A binder for this site on a Burkholderiales transglycosylase SLT domain-containing protein faces a mixed chemical problem: it must cover aromatic and aliphatic side chains on a largely helical surface while accommodating the polar groups among them. All structures and outcomes described here are computed predictions, none confirmed by experiment.

The target sequence is: MLEAVAIDLAQRASVAEVRSSPGAAAQPAWYRPVTAQCLVEEAGRQRLELVKLLAVMKAEGGRVGMFSRNTDGSYDIGPMQVNTIHLPELAKLFNRSAGEVARLMAYDGCFNVAVGAWLLRKRTNEADGDFWYGIGRYHSKTPVHSTRYILRVHSVMQDIVKKSLADDAKARTVTYAGAAAPEQQGQ

The starting design, a 65-residue minibinder, is: MSDEEVKLQLEFMKENKGFARSVKDAVEEKAKKVSKKKKITDEDKKEIFKEVAREVFGDGVDDFL

The two are predicted to dock like this:
């Protein structure tokens, strides 16, 4: 009871601090964008396929500095849209205050991805190693909504794979002709 | 959703145990609601599955059921 009140107050204080900043992804004091390196590192740390981590991040549609308010008064924070309900557990895990963790989730894109990947591993383990069932159950208690989310993430993953194959086909076409290309010289 | 996209998502459902399990949960939830009104036949189960498929994939899935 008292812990829940303290958590709610910490979440509200963290959100108020961030909302007093500009709405853009960049923040005045400091920030770190999501990088390819941290995505690869955090997927590896959590033994997740990189394409699955990317698909979840893209399906969530978040960005550095983003806060999305939920109907229960919680917020989804940053690139992975990590819910503030996780702040007490994360504060213990990182030995930091809930407010400090919320700031890091909002403005450190690689910290946000690290948390997101950790949550995906946690959800997967709770589903007996089944990634897809795990992400659905944590998205919603309502099975139809869980199932739609799984489909959404899978559709995003298919789009990522499709774009990657198209880009590889273009690179092969350009590469076999590219020795004669003047573009790098024609300044 | 295109017919090609519907076919691909249906194949995902057949080959993916986690997705299939999630669909089964949705069917069981609806079946529980119906069972409060009457005993559920095998035909009722088939119709409930079609309703869940429409909610998940959209009405275009009917062409493939």
């Amino acid at each position: 009871m008292l812990e829940a009140v303290a958590i709610d107050l910490a979440q509200r204080a963290s959100v108020a601090e961030v909302r007093s900043s500009p709405g853009a992804a960049a923040q005045p004091a400091w920030y770190r964008p999501v990088t390819a390196q941290c995505l690869v590192e955090e997927a590896g740390r959590q033994r997740l396929e990189l394409v699955k981590l990317l698909a979840v991040m893209k399906a969530e549609g978040g960005r550095v500095g983003m806060f999305s308010r939920n109907t229960d008064g919680s917020y989804d924070i940053g690139p992975m849209q990590v819910n503030t309900i996780h702040l007490p557990e994360l504060a213990k895990l990182f030995n930091r205050s809930a407010g400090e963790v919320a700031r890091l989730m909002a403005y450190d894109g690689c910290f946000n991805v690290a948390v997101g990947a950790w949550l995906l591993r946690k959800r997967t383990n709770e589903a007996d190693g089944d990634f897809w069932y795990g992400i659905g159950r944590y998205h919603s208690k309502t099975p139809v909504h869980s199932t739609r989310y799984i489909l959404r993430v899978h559709s995003v993953m298919q789009d990522i794979v499709k774009k990657s194959l198209a880009d590889d086909a273009k690179a092969r076409t350009v590469t076999y002709a590219g020795a004669a290309a003047p573009e790098q010289q024609g300044q | 959703m295109s017919d090609e996209e519907v076919k691909l998502q249906l194949e995902f459902m057949k080959e993916n145990k986690g997705f299939a399990r999630s669909v089964k949960d949705a069917v069981e939830e609806k079946a529980k609601k119906v069972s409060k009104k009457k005993k559920i036949t095998d035909e009722d189960k088939k119709e409930i599955f079609k309703e869940v498929a429409r909610e998940v994939f959209g009405d275009g899935v009917d062409d493939f059921l």

Binder helix 1 lies against target W132, I150, L151, H154 and Q158. Helix 2 runs across Y133, P143 and T147, and helix 3 reaches T147, R148 and L151. Each candidate derives from the current lead, initially this design.

The first candidate carries E55R, at a helix 3 residue whose backbone hydrogen-bonds to target R148. The net prediction is that binding is unaffected. Arginine retains that bond, which needs no particular side chain, and meets target V144, while binder Q9 loses its hydrogen bonds.

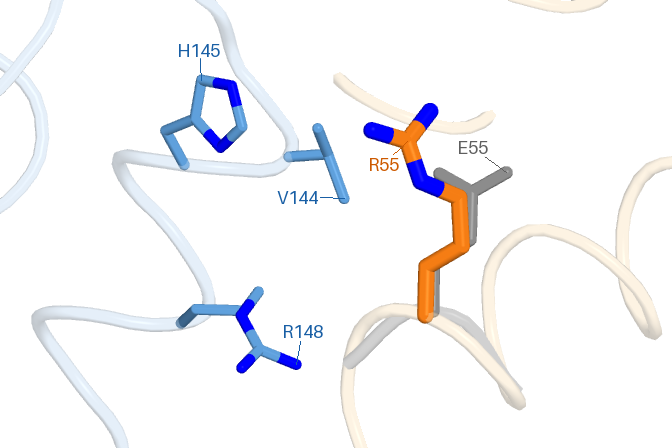
E55R near target V144, H145 and R148, with the old side chain gray, the new one orange and target residues blue. In every panel, a dashed line is a polar contact in that particular model; some don't hold up in repeat predictions, and the text doesn't count them.

L8R/D25G replaces a helix 1 leucine resting on target Q158 and a helix 2 aspartate that hydrogen-bonds to Y133 and touches P143. Modelling places it below the current lead. R8 finds no stable partner, G25 only grazes P143, and binder Q9 loses its hydrogen bonds, so either substitution could be responsible.

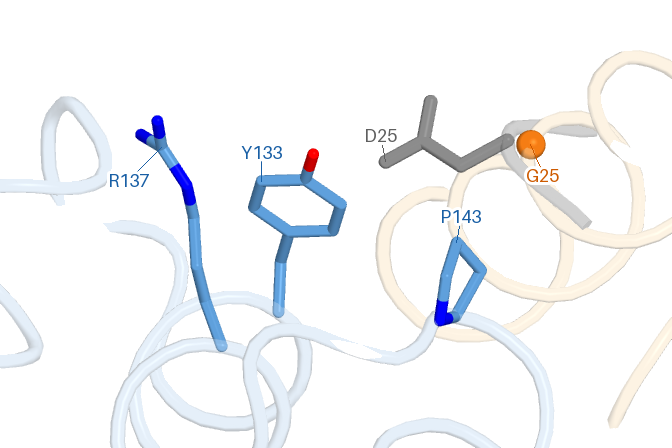
D25G near target Y133, R137 and P143.

Q9A/F64L alters a helix 1 glutamine that touches target L151 and hydrogen-bonds to H154 and Q158, along with a noncontacting helix 4 residue. Predicted affinity stays at the current lead's level. Alanine still touches L151, suggesting that those hydrogen bonds contribute little.

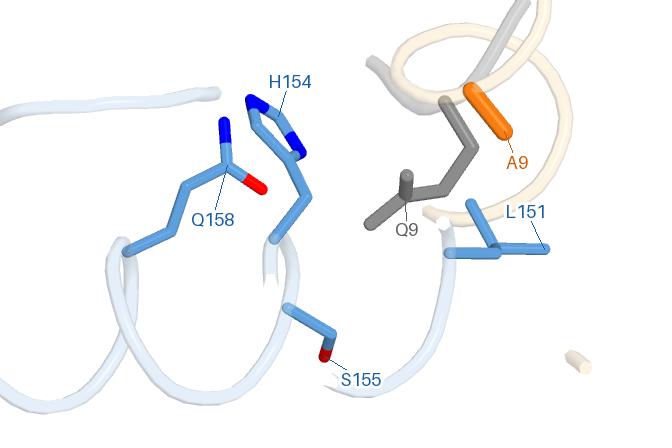
Q9A near target L151, H154, S155 and Q158.

F19K/D25Q changes two helix 2 residues: F19 lies against target T147 and I150, and D25 bonds to Y133. Predicted binding worsens greatly, and the binder can no longer be placed reliably. Burying a lysine charge in a nonpolar patch is a plausible cause, although D25Q may contribute.

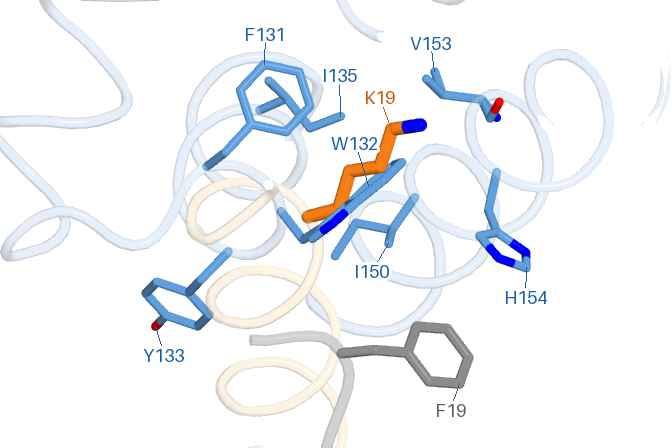
F19K, overlaid on the earlier design's pose, near target W132, I150 and H154.

E11K/I40V affects helix 1 and a loop, at positions without sustained target contact. The binder is predicted to outperform the current lead, and both substitutions are carried forward. Neither new residue engages the target, so contacts do not explain the gain.

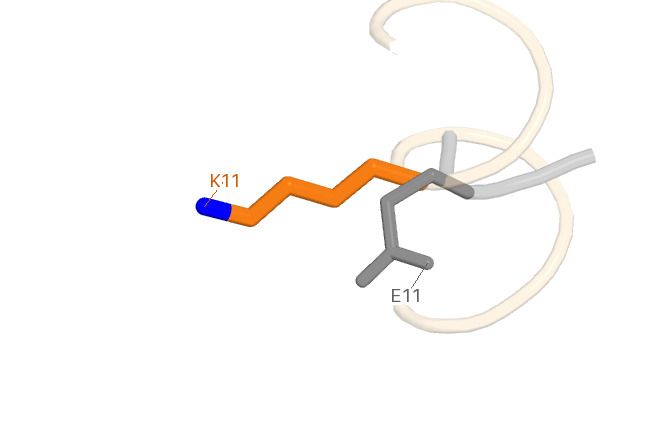
E11K, with no target residue close enough to draw.

In Q9M/F19A, the outgoing glutamine contacts target L151 and H154, and the phenylalanine T147, I150 and L151. The model leaves interface strength about the same, and the lead is retained. M9 rests on H154 and S155, A19 merely brushes W132 and I150, and binder S22 gains a hydrogen bond to the target T147 backbone. These additions may offset the missing ring.

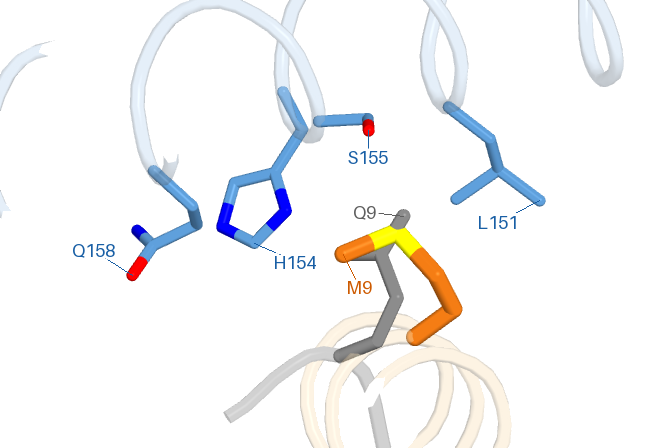
Q9M near target L151, H154, S155 and Q158.

S22Y/D25E replaces a helix 2 serine that touches target Y133 and hydrogen-bonds to T147, together with the aspartate bonded to Y133. Overall, much poorer binding is predicted, with no dependable binding geometry. Tyrosine probably overfills the serine's space, though its effect is not isolated here.

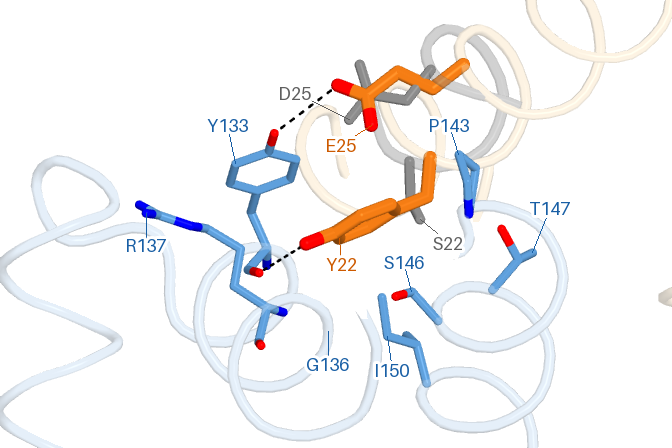
S22Y/D25E near target Y133, P143, T147 and I150.

D63K reverses a charge in helix 4, where the aspartate has no stable target partner. The prediction ranks it above the current lead, so it is kept. Lysine likewise makes no lasting contact; an electrostatic effect is conceivable, but the contacts offer no explanation.

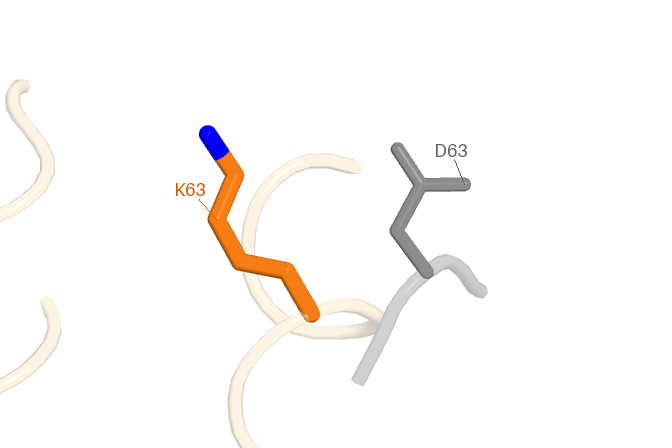
D63K, with no target residue within drawing range.

S22L alone removes the hydroxyl that sits beside target Y133 and bonds to T147. Relative to the current lead, expected affinity falls sharply. Leucine touches Y133, S146, T147 and I150, but both hydrogen bonds to T147 disappear, and binder F12 leaves target I150. Added nonpolar contact apparently cannot replace a small, polar fit.

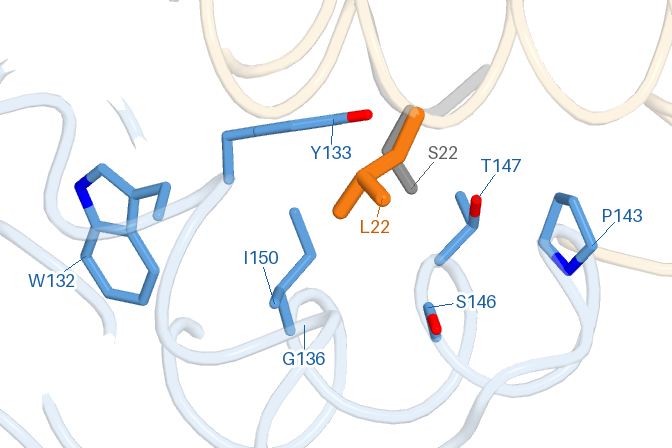
S22L near target Y133, S146, T147 and I150.

Q9K/F12M changes helix 1, where Q9 now hydrogen-bonds to target H154 and S155, and F12 covers W132, I150 and H154. Computed binding improves, and the pair joins the lead. K9 touches L151 and bonds to S155, while M12 meets Q158. Binder M13 gains target L151 and H154, and binder E55 gains V144, as binder M1 and F19 release L151. The benefit may lie in this repacking, and cannot be assigned to either substitution.

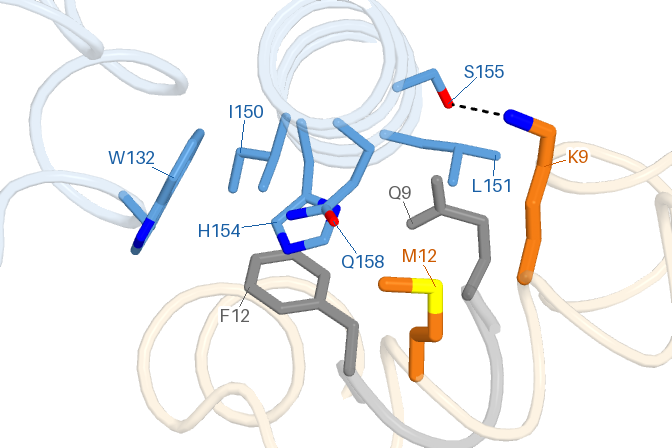
Q9K/F12M near target W132, L151, H154, S155 and Q158.

K9R/F19L exchanges the lysine bonded to target S155 and the ring lying on T147 and I150. This binder is predicted to underperform the current lead. R9 keeps L151 but loses the bond, L19 shifts to I150 and L151, and binder M13 loses both its partners. Disturbed helix 1 packing is a possible cause.

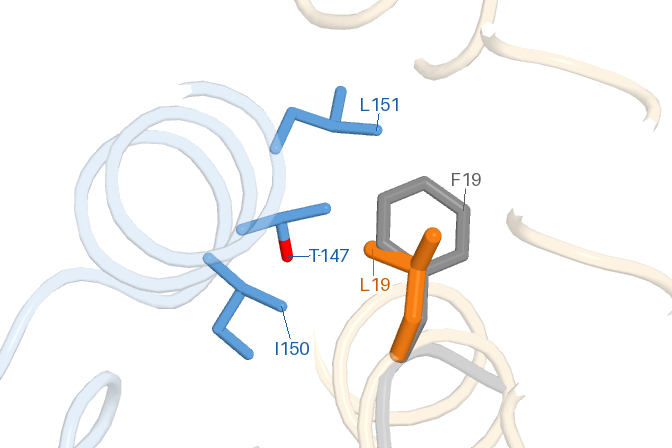
F19L near target T147, I150 and L151.

N16V/E55Q alters a loop asparagine touching target W132 and the glutamate contacting V144 and R148. The modelled interface weakens substantially. V16 retains W132 and reaches H154, which binder M13 relinquishes, while Q55 preserves the glutamate's contacts. Such modest changes hardly explain the loss, though branched valine may suit the loop's conformation poorly.

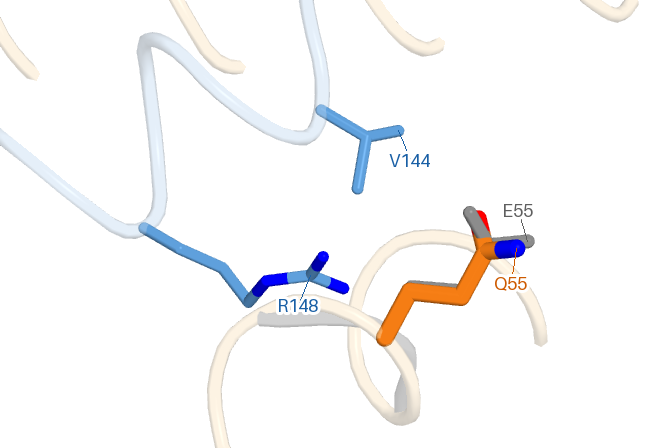
E55Q near target V144 and R148.

F19L/V23L replaces the ring on target T147 and I150 and a helix 2 valine that only skims T147. On balance, poorer binding is predicted. L19 again moves to I150 and L151, and L23 adds packing and a backbone hydrogen bond with T147. Binder K9, M12 and M13 each lose a contact, suggesting that changes in helix 2 unsettle helix 1.

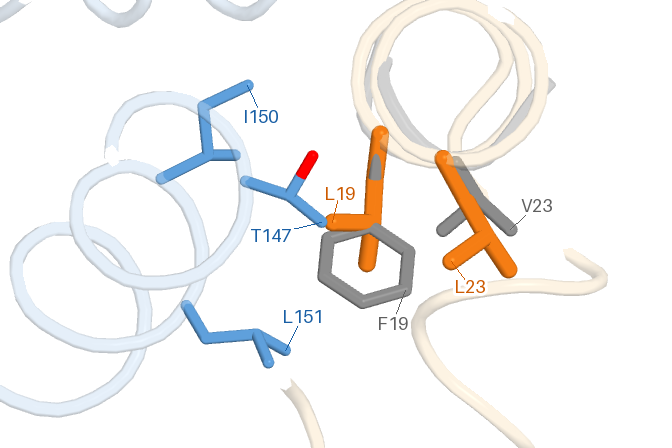
F19L/V23L near target T147, I150 and L151.

R21F/F57M changes a helix 2 arginine lying against target Y133 and a helix 3 phenylalanine against L151. The calculation puts it far below the current lead. F21 keeps Y133, but M57 disengages; binder F19 gains contacts while M12, M13 and N16 lose some. Removing the ring at position 57 may let the interface slip, though R21F could share responsibility.

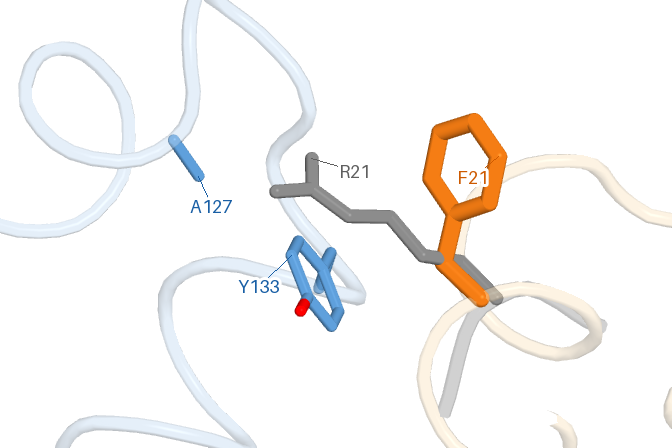
R21F near target A127 and Y133.

R21K replaces the same arginine beside target Y133. Expected affinity remains at baseline, leaving the lead unchanged. Lysine also rests on Y133, suggesting that either long, cationic side chain serves.

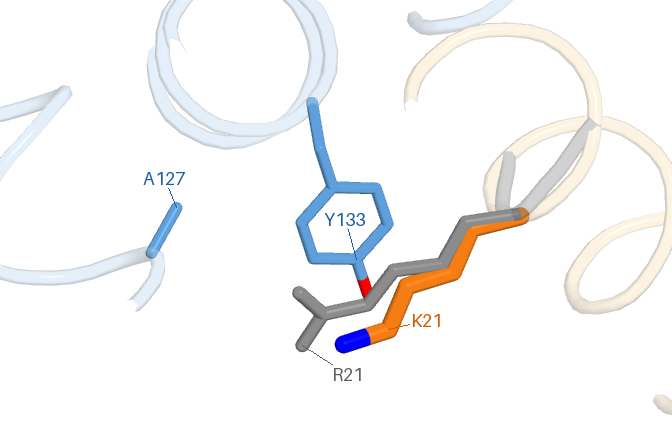
R21K near target A127 and Y133.

S22H/E29M alters the serine bonded to target T147 and a helix 2 glutamate touching P143. The computed verdict is worsened binding. M29 retains P143, while H22 abandons T147, hydrogen-bonds to the backbones of Y133 and R137, and touches G136, S146 and I150. Helix 1 loses several contacts, consistent with a larger residue at position 22 displacing the binder.

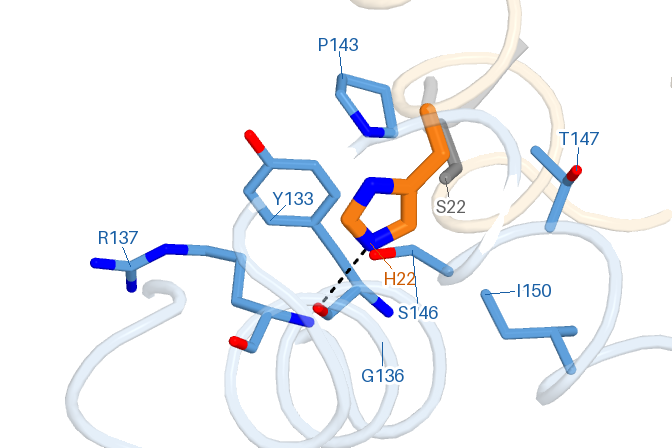
S22H near target Y133, R137, S146 and T147.

E55M/V56D changes neighbours in helix 3: E55 contacts target V144 and R148, and V56 touches T147. The binder is predicted to fall far short of the current lead. Neither new residue holds the target, although binder S22 gains a bond to the T147 backbone. The cost of desolvating aspartate in valine's place may push this helix away.

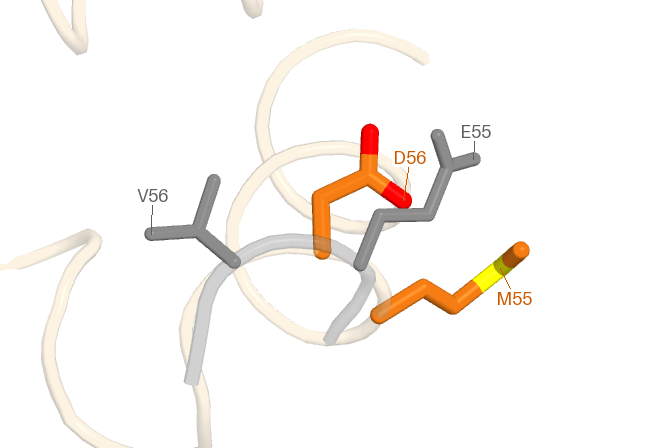
E55M/V56D, with the old binder overlaid on the new pose and no target residue close enough to draw.

The best design overall combines Q9K/E11K/F12M/I40V/D63K. Its interface is confidently modelled, and its predicted binding is far better than that of the starting design.

Its sequence is: MSDEEVKLKLKMMKENKGFARSVKDAVEEKAKKVSKKKKVTDEDKKEIFKEVAREVFGDGVDKFL

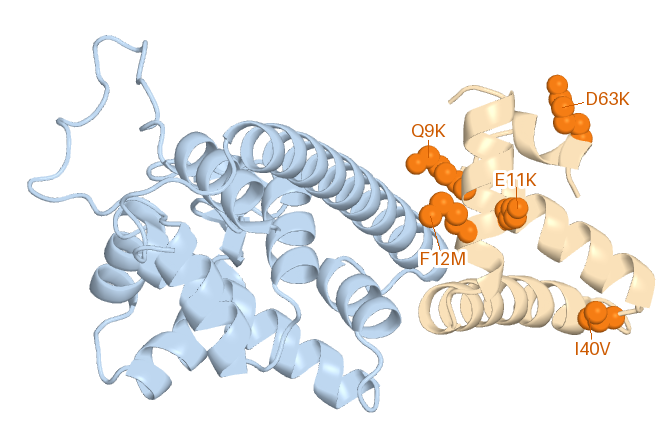
The final complex, with the target pale blue, the binder pale orange and side chains differing from the start as orange spheres.

The predictions favor a binder centred on helix 2, with a small, hydrogen-bonding serine at position 22 against target T147; every candidate with a larger residue there fares worse. Around it, binder D25 bonds to target Y133, arginine or lysine at position 21 lies on the same ring, and binder A26 and E29 cover target P143. Phenylalanine at position 19 suits target T147 and I150, although alanine is tolerated alongside Q9M.

On the flanks, the predictions favor binder K9 and the flexible, nonpolar M12 and M13 along target L151, H154, S155 and Q158, with binder N16 beside target W132. In helix 3, they favor hydrophobic V56 and F57 against target T147 and L151, and a backbone bond from position 55 to target R148. The clearest thing to avoid is bulk at position 22. Paired substitutions also argue, less directly, against charge at positions 19 and 56, leucine at 19, valine at 16 and loss of the ring at 57.